Side-chain changes in a nanobody against a DUF2190 family protein

The target is a DUF2190 family protein from Comamonadaceae, possibly a single domain of it: MTALNKDRTTPQRAADLVADPLAAGVVIFAGSMYVLDGLGNATPATADAAKPVRAVARKRSVQAEGDEQCDGAIGCFRFDNSEGGTAITRVHIGANAFAIDDQTVANAGTCIAGVILDVDEQGVWVRIGTRVPVEAGLAP

The starting binder is a 115-residue nanobody: QVQLQESGGGLVQPGGSLRLSCAASGSISTMSLVGWYRQPPGKQREWVATILRNGIIVYADSVKGRFAISRDNAKNTVYLQMNDLKPEDTAVYYCNARRKRVKSWGQGTQVTVSS

Predicted complex (target, then binder):
Amino acid sequence: MTALNKDRTTPQRAADLVADPLAAGVVIFAGSMYVLDGLGNATPATADAAKPVRAVARKRSVQAEGDEQCDGAIGCFRFDNSEGGTAITRVHIGANAFAIDDQTVANAGTCIAGVILDVDEQGVWVRIGTRVPVEAGLAP
Amino acid sequence: QVQLQESGGGLVQPGGSLRLSCAASGSISTMSLVGWYRQPPGKQREWVATILRNGIIVYADSVKGRFAISRDNAKNTVYLQMNDLKPEDTAVYYCNARRKRVKSWGQGTQVTVSS
Repeated sequence: MTALNKDRTTPQRAADLVADPLAAGVVIFAGSMYVLDGLGNATPATADAAKPVRAVARKRSVQAEGDEQCDGAIGCFRFDNSEGGTAITRVHIGANAFAIDDQTVANAGTCIAGVILDVDEQGVWVRIGTRVPVEAGLAP
Repeated sequence: QVQLQESGGGLVQPGGSLRLSCAASGSISTMSLVGWYRQPPGKQREWVATILRNGIIVYADSVKGRFAISRDNAKNTVYLQMNDLKPEDTAVYYCNARRKRVKSWGQGTQVTVSS
């Protein structure tokens, strides 16, 4: 078996910053959750979205005004909580939050926002973006 | 802000049925959720049922199997079918709707379940 026998130039970039092309006609506001549509283009998160939240927009993007991309951030963000039986409470910590719009999360839905880290009177802390799970109990 | 109006409440005997309506002044298809709440006499308002924009429905345990929420987007109306009514279901029933941070509440309709 052979490992590397010389140094490798490995490209790198910012870990939690992404940029995605905008879908036609969309407005994505700074601080909002967005998803990639079926063509891989950024569009606001809605309860109807089938794909998980891609990132949180770092600035406003308006496709009709000539913006070509949405600049996104992956990380831990606080969003508004839902209400009634779909409201997130402490028993949901560690489970998935679901986006029901571009700024609100719930304990049920189809659009996964991310893992619930904490909840308080001001909202729900959610880890947004892809995280490679540590697979306990699986052998290589 | 969308205006909501409940109707269909009344007096009913135990085991009876009622259908509540929540008519909206605007499109309910754009609401992220529409829900029903109730306030029993002398108690705090409690959640009953929610329908999310994508059609997912969640019920409180106390009403599962007896109540059914549904939505008619063409009529901008959400319904609560209440079957097998019990005296503990006596309350003022409210609907609410949410679009982003804008929340709207109706004025309520009285449901009384009594012998």

The site is mostly loops and includes target residues Thr46 to Asp48, Asp80 to Thr86, Ile100 to Thr104 and Ala108 to Thr110. Numbering is sequential along each chain rather than by an antibody scheme, and residues belong to the binder unless marked as the target's. All structures and binding effects here come from computation, with nothing measured in an assay. The starting design serves as the first lead.

1. Leu33Val in CDR1 and Val58Asn in CDR2 replace residues resting against target Glu83 and Thr86, respectively. Of the two, the current lead and the mutant, the better predicted binder is the lead, by far. The mutant cannot be placed reliably on the target. Lost nonpolar contact may be responsible, but the changes cannot be judged separately.

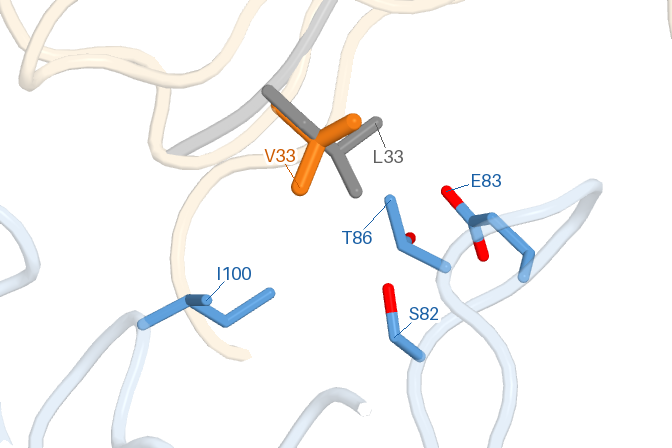
Leu33Val is overlaid on the earlier pose, with the old side chain gray, the new one orange and target Ser82, Glu83, Thr86 and Ile100 blue. These views use one predicted model apiece and draw its polar contacts as dashes; the text follows the consensus of the predictions, so the two can differ.

2. Val34Leu enlarges a CDR1 residue that has no lasting contact with the target. Its predicted effect is to strengthen binding, and the mutant becomes the current lead. Leu34 also stays off the target, but Ser32 gains a hydrogen bond to target Asp101, and Lys100 replaces Arg101 against target Gln103. Asn96 and Arg98 lose hydrogen bonds to target Glu83 and Thr104, respectively. The benefit seems indirect, and these mixed shifts do not explain it.

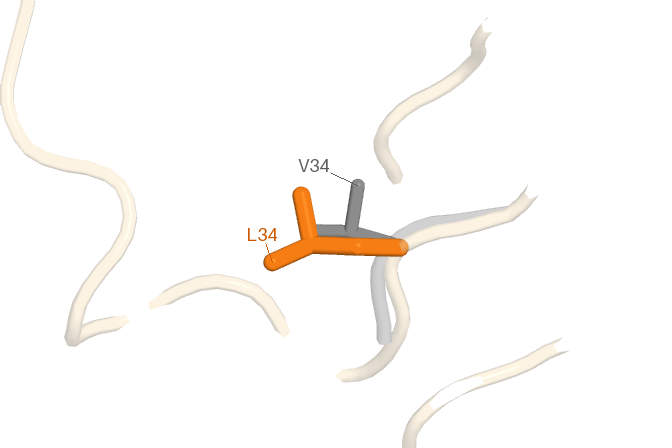
Val34Leu is shown, with no target residue near enough to draw.

3. Arg101Lys changes a CDR3 residue that lies against target Asp80 and forms a salt bridge with it. The computed verdict on binding is neutral, and the lead stays. Lysine keeps the salt bridge, suggesting that either positive side chain serves here.

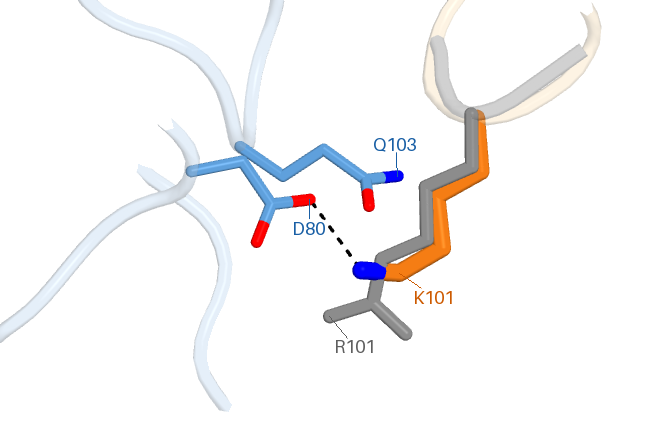
Arg101Lys is shown with target Asp80 and Gln103.

4. Lys100Gln replaces a CDR3 residue that touches target Asp101 and Gln103, forms a salt bridge with target Asp102 and hydrogen-bonds through its backbone to target Asp101. Put simply, the mutant is predicted to stick less tightly. Glutamine only grazes this stretch, and Ser32 also loses its bond to target Asp101. Weaker anchoring to that aspartate is a plausible cause.

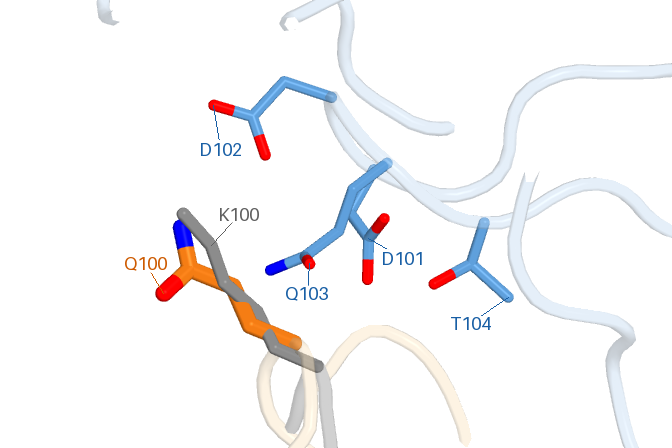
Lys100Gln is shown with target Asp101, Asp102, Gln103 and Thr104.

5. Lys100Arg replaces the same lysine, which meets target Asp101, Asp102 and Gln103. Binding is expected to be on par with that of the current lead, which is retained. Arginine preserves the backbone hydrogen bond and the salt bridge, apparently enough despite looser packing.

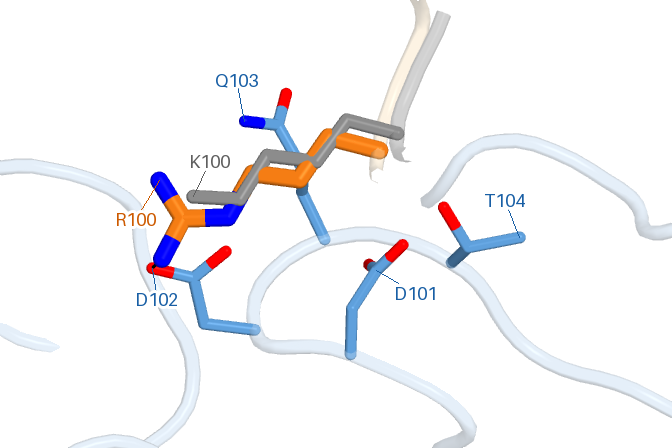
Lys100Arg is shown with target Asp101, Asp102, Gln103 and Thr104.

6. Arg53Leu in CDR2 and Arg101Lys replace arginines that touch and form salt bridges with target Asp48 and Asp80, respectively. Between lead and mutant, the better modelled binder is the lead. Lys101 keeps its bridge, while Leu53 merely brushes target Ala47. Leu33 gains contact with target Ile100, and Ser32 loses its hydrogen bond. Since Arg101Lys alone is neutral, the lost charge pair at position 53 is the likely cause.

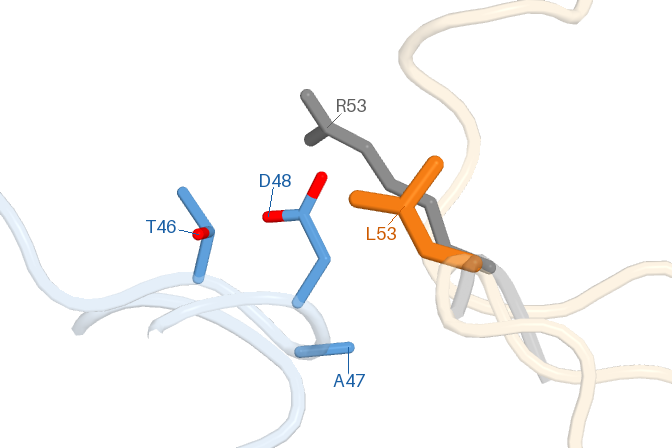
Arg53Leu is shown with target Thr46, Ala47 and Asp48.

7. Leu33Asp replaces the leucine lying against target Glu83. What it does to predicted binding is weaken it greatly. Asp33 only skims target Ile100, and Arg98 loses its salt bridge with target Glu83, while Arg101 takes over from Lys100 at target Gln103. A carboxylate here probably repels the target's glutamate as well as removing nonpolar contact.

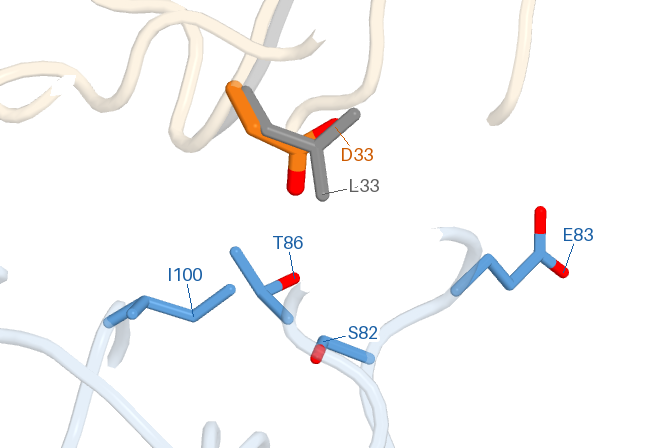
Leu33Asp is shown with target Ser82, Glu83, Thr86 and Ile100.

8. Thr50Phe and Leu52Tyr alter CDR2 residues that touch target Thr86 and Ile100, respectively. The computed verdict is strongly unfavorable. No dependable bound arrangement emerges. The aromatic rings may be too large for the space, although neither is tested alone.

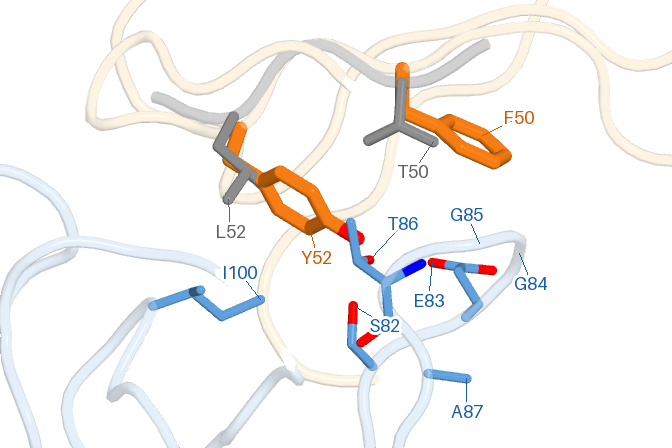
Thr50Phe and Leu52Tyr are overlaid on the earlier pose, beside target Ser82 to Ala87 and Ile100.

9. Asn54Lys and Ile56Leu both fall in CDR2. Asn54 touches target Ala47 and Asp48 and hydrogen-bonds to the target's Ala47 backbone and Thr110, while Ile56 rests on target Gly109. In short, the mutant is predicted to hold far less tightly. Lys54 keeps only contact with target Asp48, and Leu56 covers target Ala108 and Gly109. Ser32 loses its bond, and Lys100 leaves target Gln103. Losing the asparagine's hydrogen bonds may matter, but the changes are not separated.

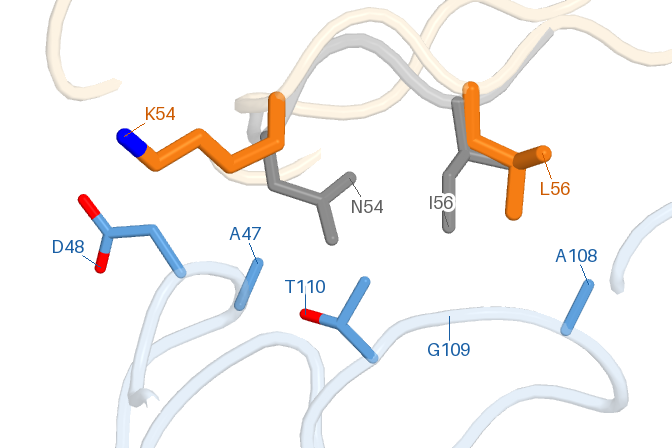
Asn54Lys and Ile56Leu are shown with target Ala47, Asp48 and Ala108 to Thr110.

10. Ile56Phe is paired with Arg98Lys in CDR3. Ile56 touches target Gly109, while Arg98 hydrogen-bonds to the backbone of target Asn81 and forms a salt bridge with target Glu83. Binding is expected to be much weaker than the current lead's. Phe56 reaches target Ala108 and Gly109, but Lys98 hardly engages the target. Leu33 leaves target Glu83, and Lys100 loses its backbone bond. Lysine may lack the reach and hydrogen-bonding geometry of arginine, though the ring may also contribute.

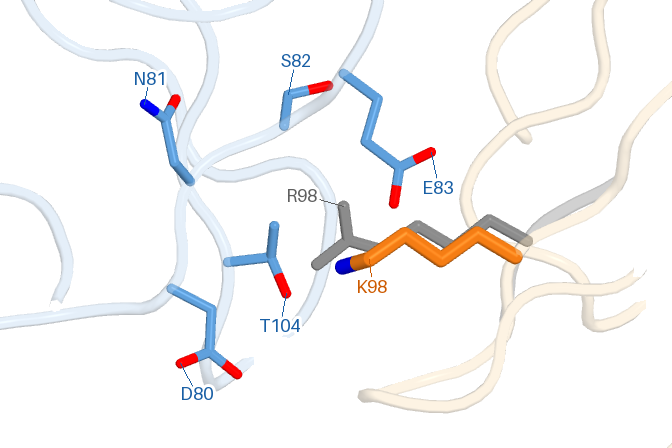
Arg98Lys is shown with target Asp80 to Glu83 and Thr104.

11. Ile56Val and Arg98Lys replace the same residues, which meet target Gly109, Asn81 and Glu83. Of the two designs, the lead is the better predicted binder. Val56 stays on target Gly109, Lys98 trades the arginine's contacts for a hydrogen bond to target Thr104, and Arg101 shifts toward target Gln103. Arg98Lys is the shared suspect, and the smaller loss than in mutant 10 suggests that valine suits position 56 better than phenylalanine.

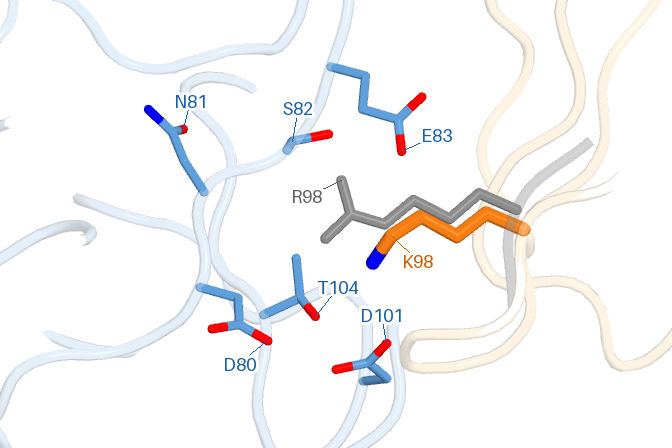
Arg98Lys is shown with target Asp80 to Glu83, Asp101 and Thr104.

12. Lys103Tyr changes a CDR3 residue that only brushes target Glu83 in the current lead. Its modelled effect is to weaken binding sharply. The mutant has no reliable placement, so contacts cannot explain the loss. Removing positive charge near the glutamate and adding bulk are both possible causes.

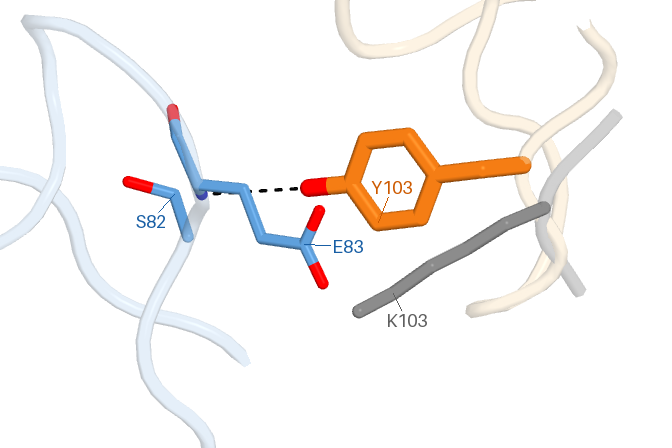
Lys103Tyr is shown with target Ser82 and Glu83.

13. Leu52Ile and Lys100Gly replace a leucine touching target Ile100 and the lysine engaging target Asp101, Asp102 and Gln103. The computed verdict is favorable, and both changes enter the current lead. Ile52 lies against target Thr86 and Ala108, and Gly100 keeps the backbone bond to target Asp101. Leu33 adds contact with target Ile100, and Arg101 hydrogen-bonds to target Gln103. The salt bridge to target Asp102 thus appears dispensable. Better packing or a freer loop may help, but neither change can be credited alone.

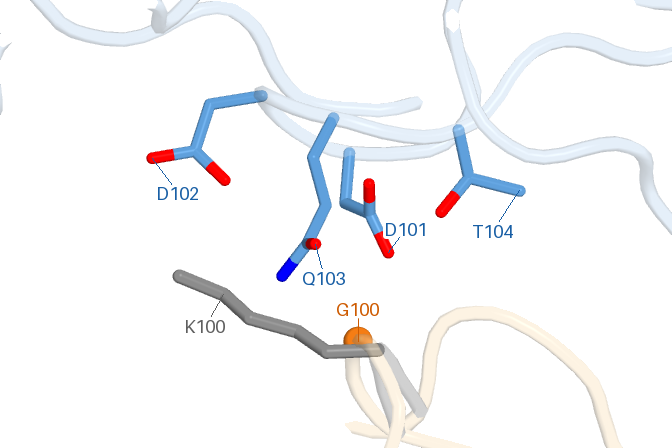
Lys100Gly is shown with target Asp101, Asp102, Gln103 and Thr104.

14. Arg98Lys and Arg101Asn replace arginines bonded to target Asn81 and Glu83, and to target Asp80 and Gln103, respectively. Put simply, the mutant is predicted to stick less tightly. Lys98 touches target Glu83 and Asn101 hydrogen-bonds to target Gln103, but the salt bridges disappear, a likely cost on this acidic surface. Leu33 also leaves target Glu83, and Gly100 loses its backbone bond.

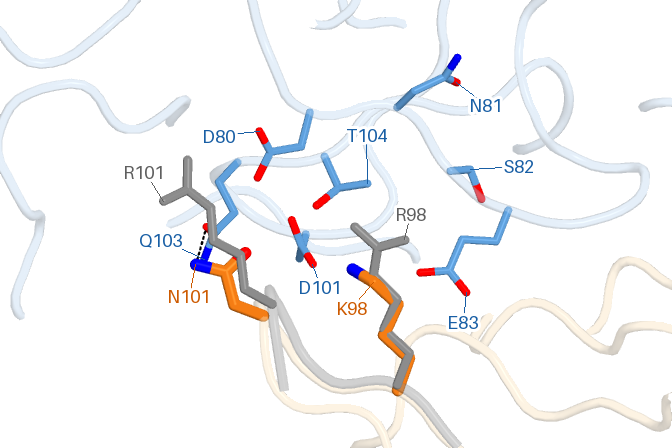
Arg98Lys and Arg101Asn are shown with target Asp80 to Glu83, Asp101, Gln103 and Thr104.

15. Arg99Lys alters a CDR3 residue with no persistent target contact. Expected binding is about equal to that of the current lead, which stays. Lys99 likewise makes no steady contact and keeps the charge, probably leaving the interface undisturbed.

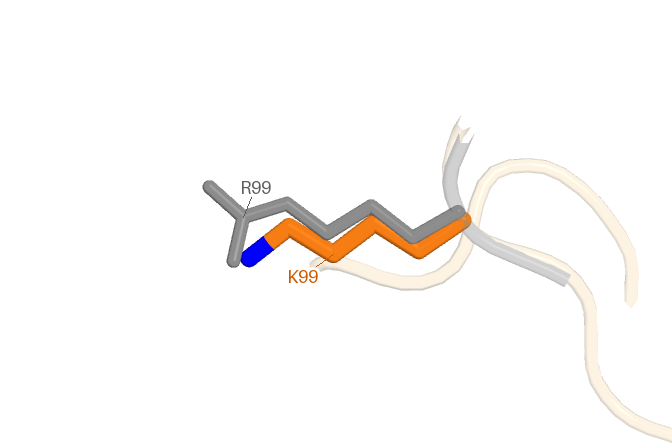
Arg99Lys is shown, with no target residue near enough to draw.

16. Arg53Val and Ile57Glu replace the arginine paired with target Asp48 and a CDR2 residue without steady target contact. Between lead and mutant, the prediction favors the lead. Val53 only grazes target Ala47 and Ile100, and Glu57 finds no partner. As in mutant 6, the lost salt bridge is a likely cause, though added negative charge may contribute.

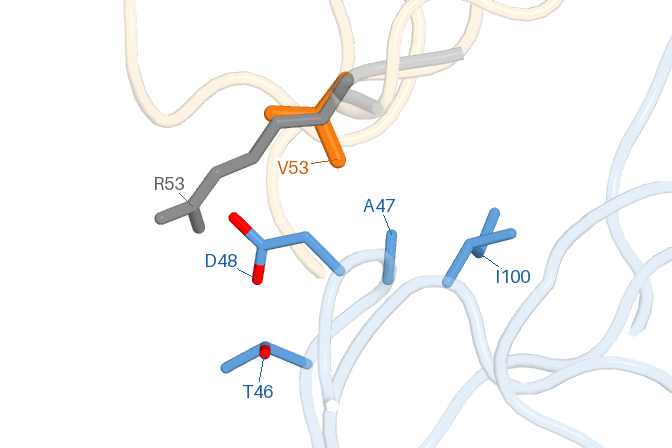
Arg53Val is shown with target Thr46, Ala47, Asp48 and Ile100.

17. Leu33Phe enlarges the residue touching target Glu83 and Ile100, and Val58Leu the one touching target Thr86. Together they greatly weaken predicted binding. The complex cannot be modelled with confidence, and crowding at either position is a possible reason.

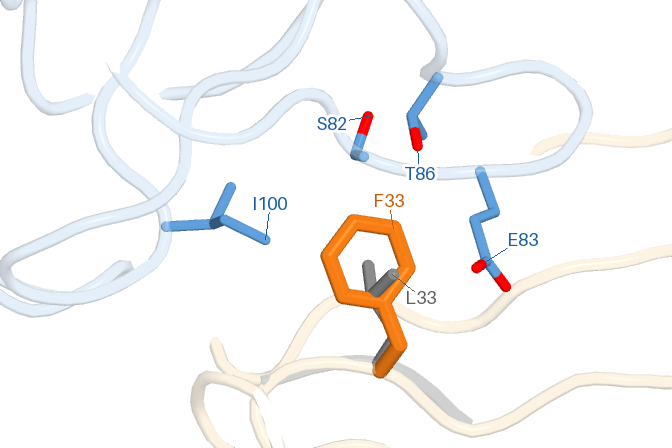
Leu33Phe is shown with target Ser82, Glu83, Thr86 and Ile100.

18. Ile56Thr replaces the isoleucine resting on target Gly109. The computed verdict is favorable, and the mutant becomes the current lead. Thr56 keeps that contact, Arg53 shifts its packing from target Asp48 to Thr46, and Asn54 settles against target Asp48. A smaller, more polar side chain may let CDR2 seat better, although Thr56 shows no new bond.

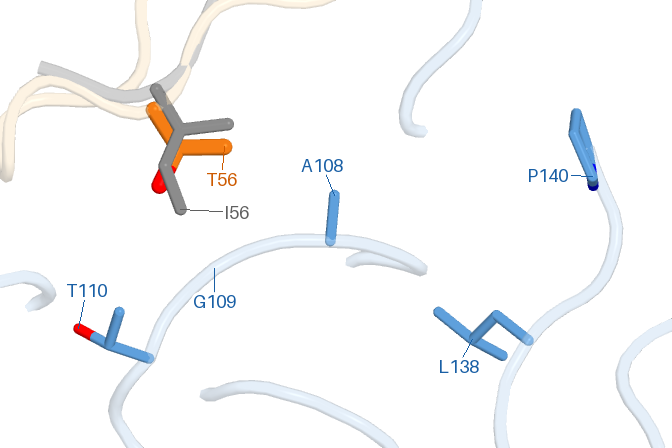
Ile56Thr is shown with target Ala108 to Thr110, Leu138 and Pro140.

The best design carries Val34Leu, Leu52Ile, Ile56Thr and Lys100Gly. It is predicted to bind far better than the starting design, with a confidently modelled interface.

Its sequence is: QVQLQESGGGLVQPGGSLRLSCAASGSISTMSLLGWYRQPPGKQREWVATIIRNGTIVYADSVKGRFAISRDNAKNTVYLQMNDLKPEDTAVYYCNARRGRVKSWGQGTQVTVSS

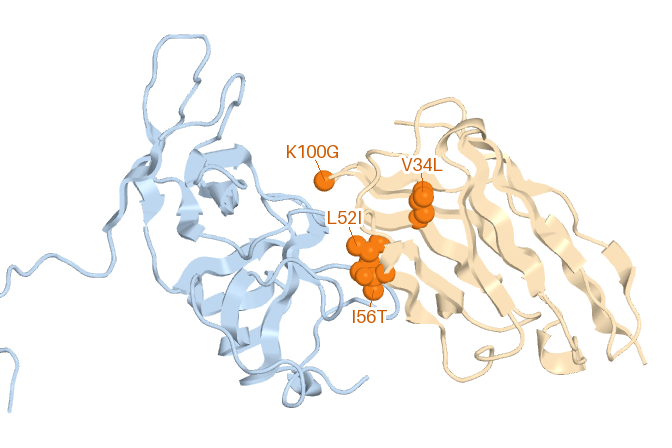
The final complex is shown with the target pale blue, the binder pale orange and the side chains that differ from the start as orange spheres.

Against this acidic site, the predictions favor positive charge at particular positions: Arg53 for target Asp48, arginine or lysine at 101 for target Asp80, and Arg98 and Lys103 for target Glu83. Arg98 also bonds to the backbone of target Asn81, and every mutant with lysine there fares worse, though always alongside another change. At position 100, the backbone bond to target Asp101 seems to matter more than charge.

The predictions also favor modest side chains in the packed region: Leu33 against target Glu83 and Ile100, and Thr50, Ile52 and Val58 around target Thr86. Asn54 supplies a hydrogen bond to target Thr110, a small Thr56 suits target Gly109, and Leu34 appears to help indirectly. Framework residues Tyr37 and Trp47 cover the target's Gly84 and Gly85 loop but are untested. The predictions argue against an acid at position 33, nonpolar replacements for Arg53 and tyrosine at 103. On the evidence of paired changes only, they also disfavor lysine at 54 and aromatic rings at 33, 50, 52 and 56.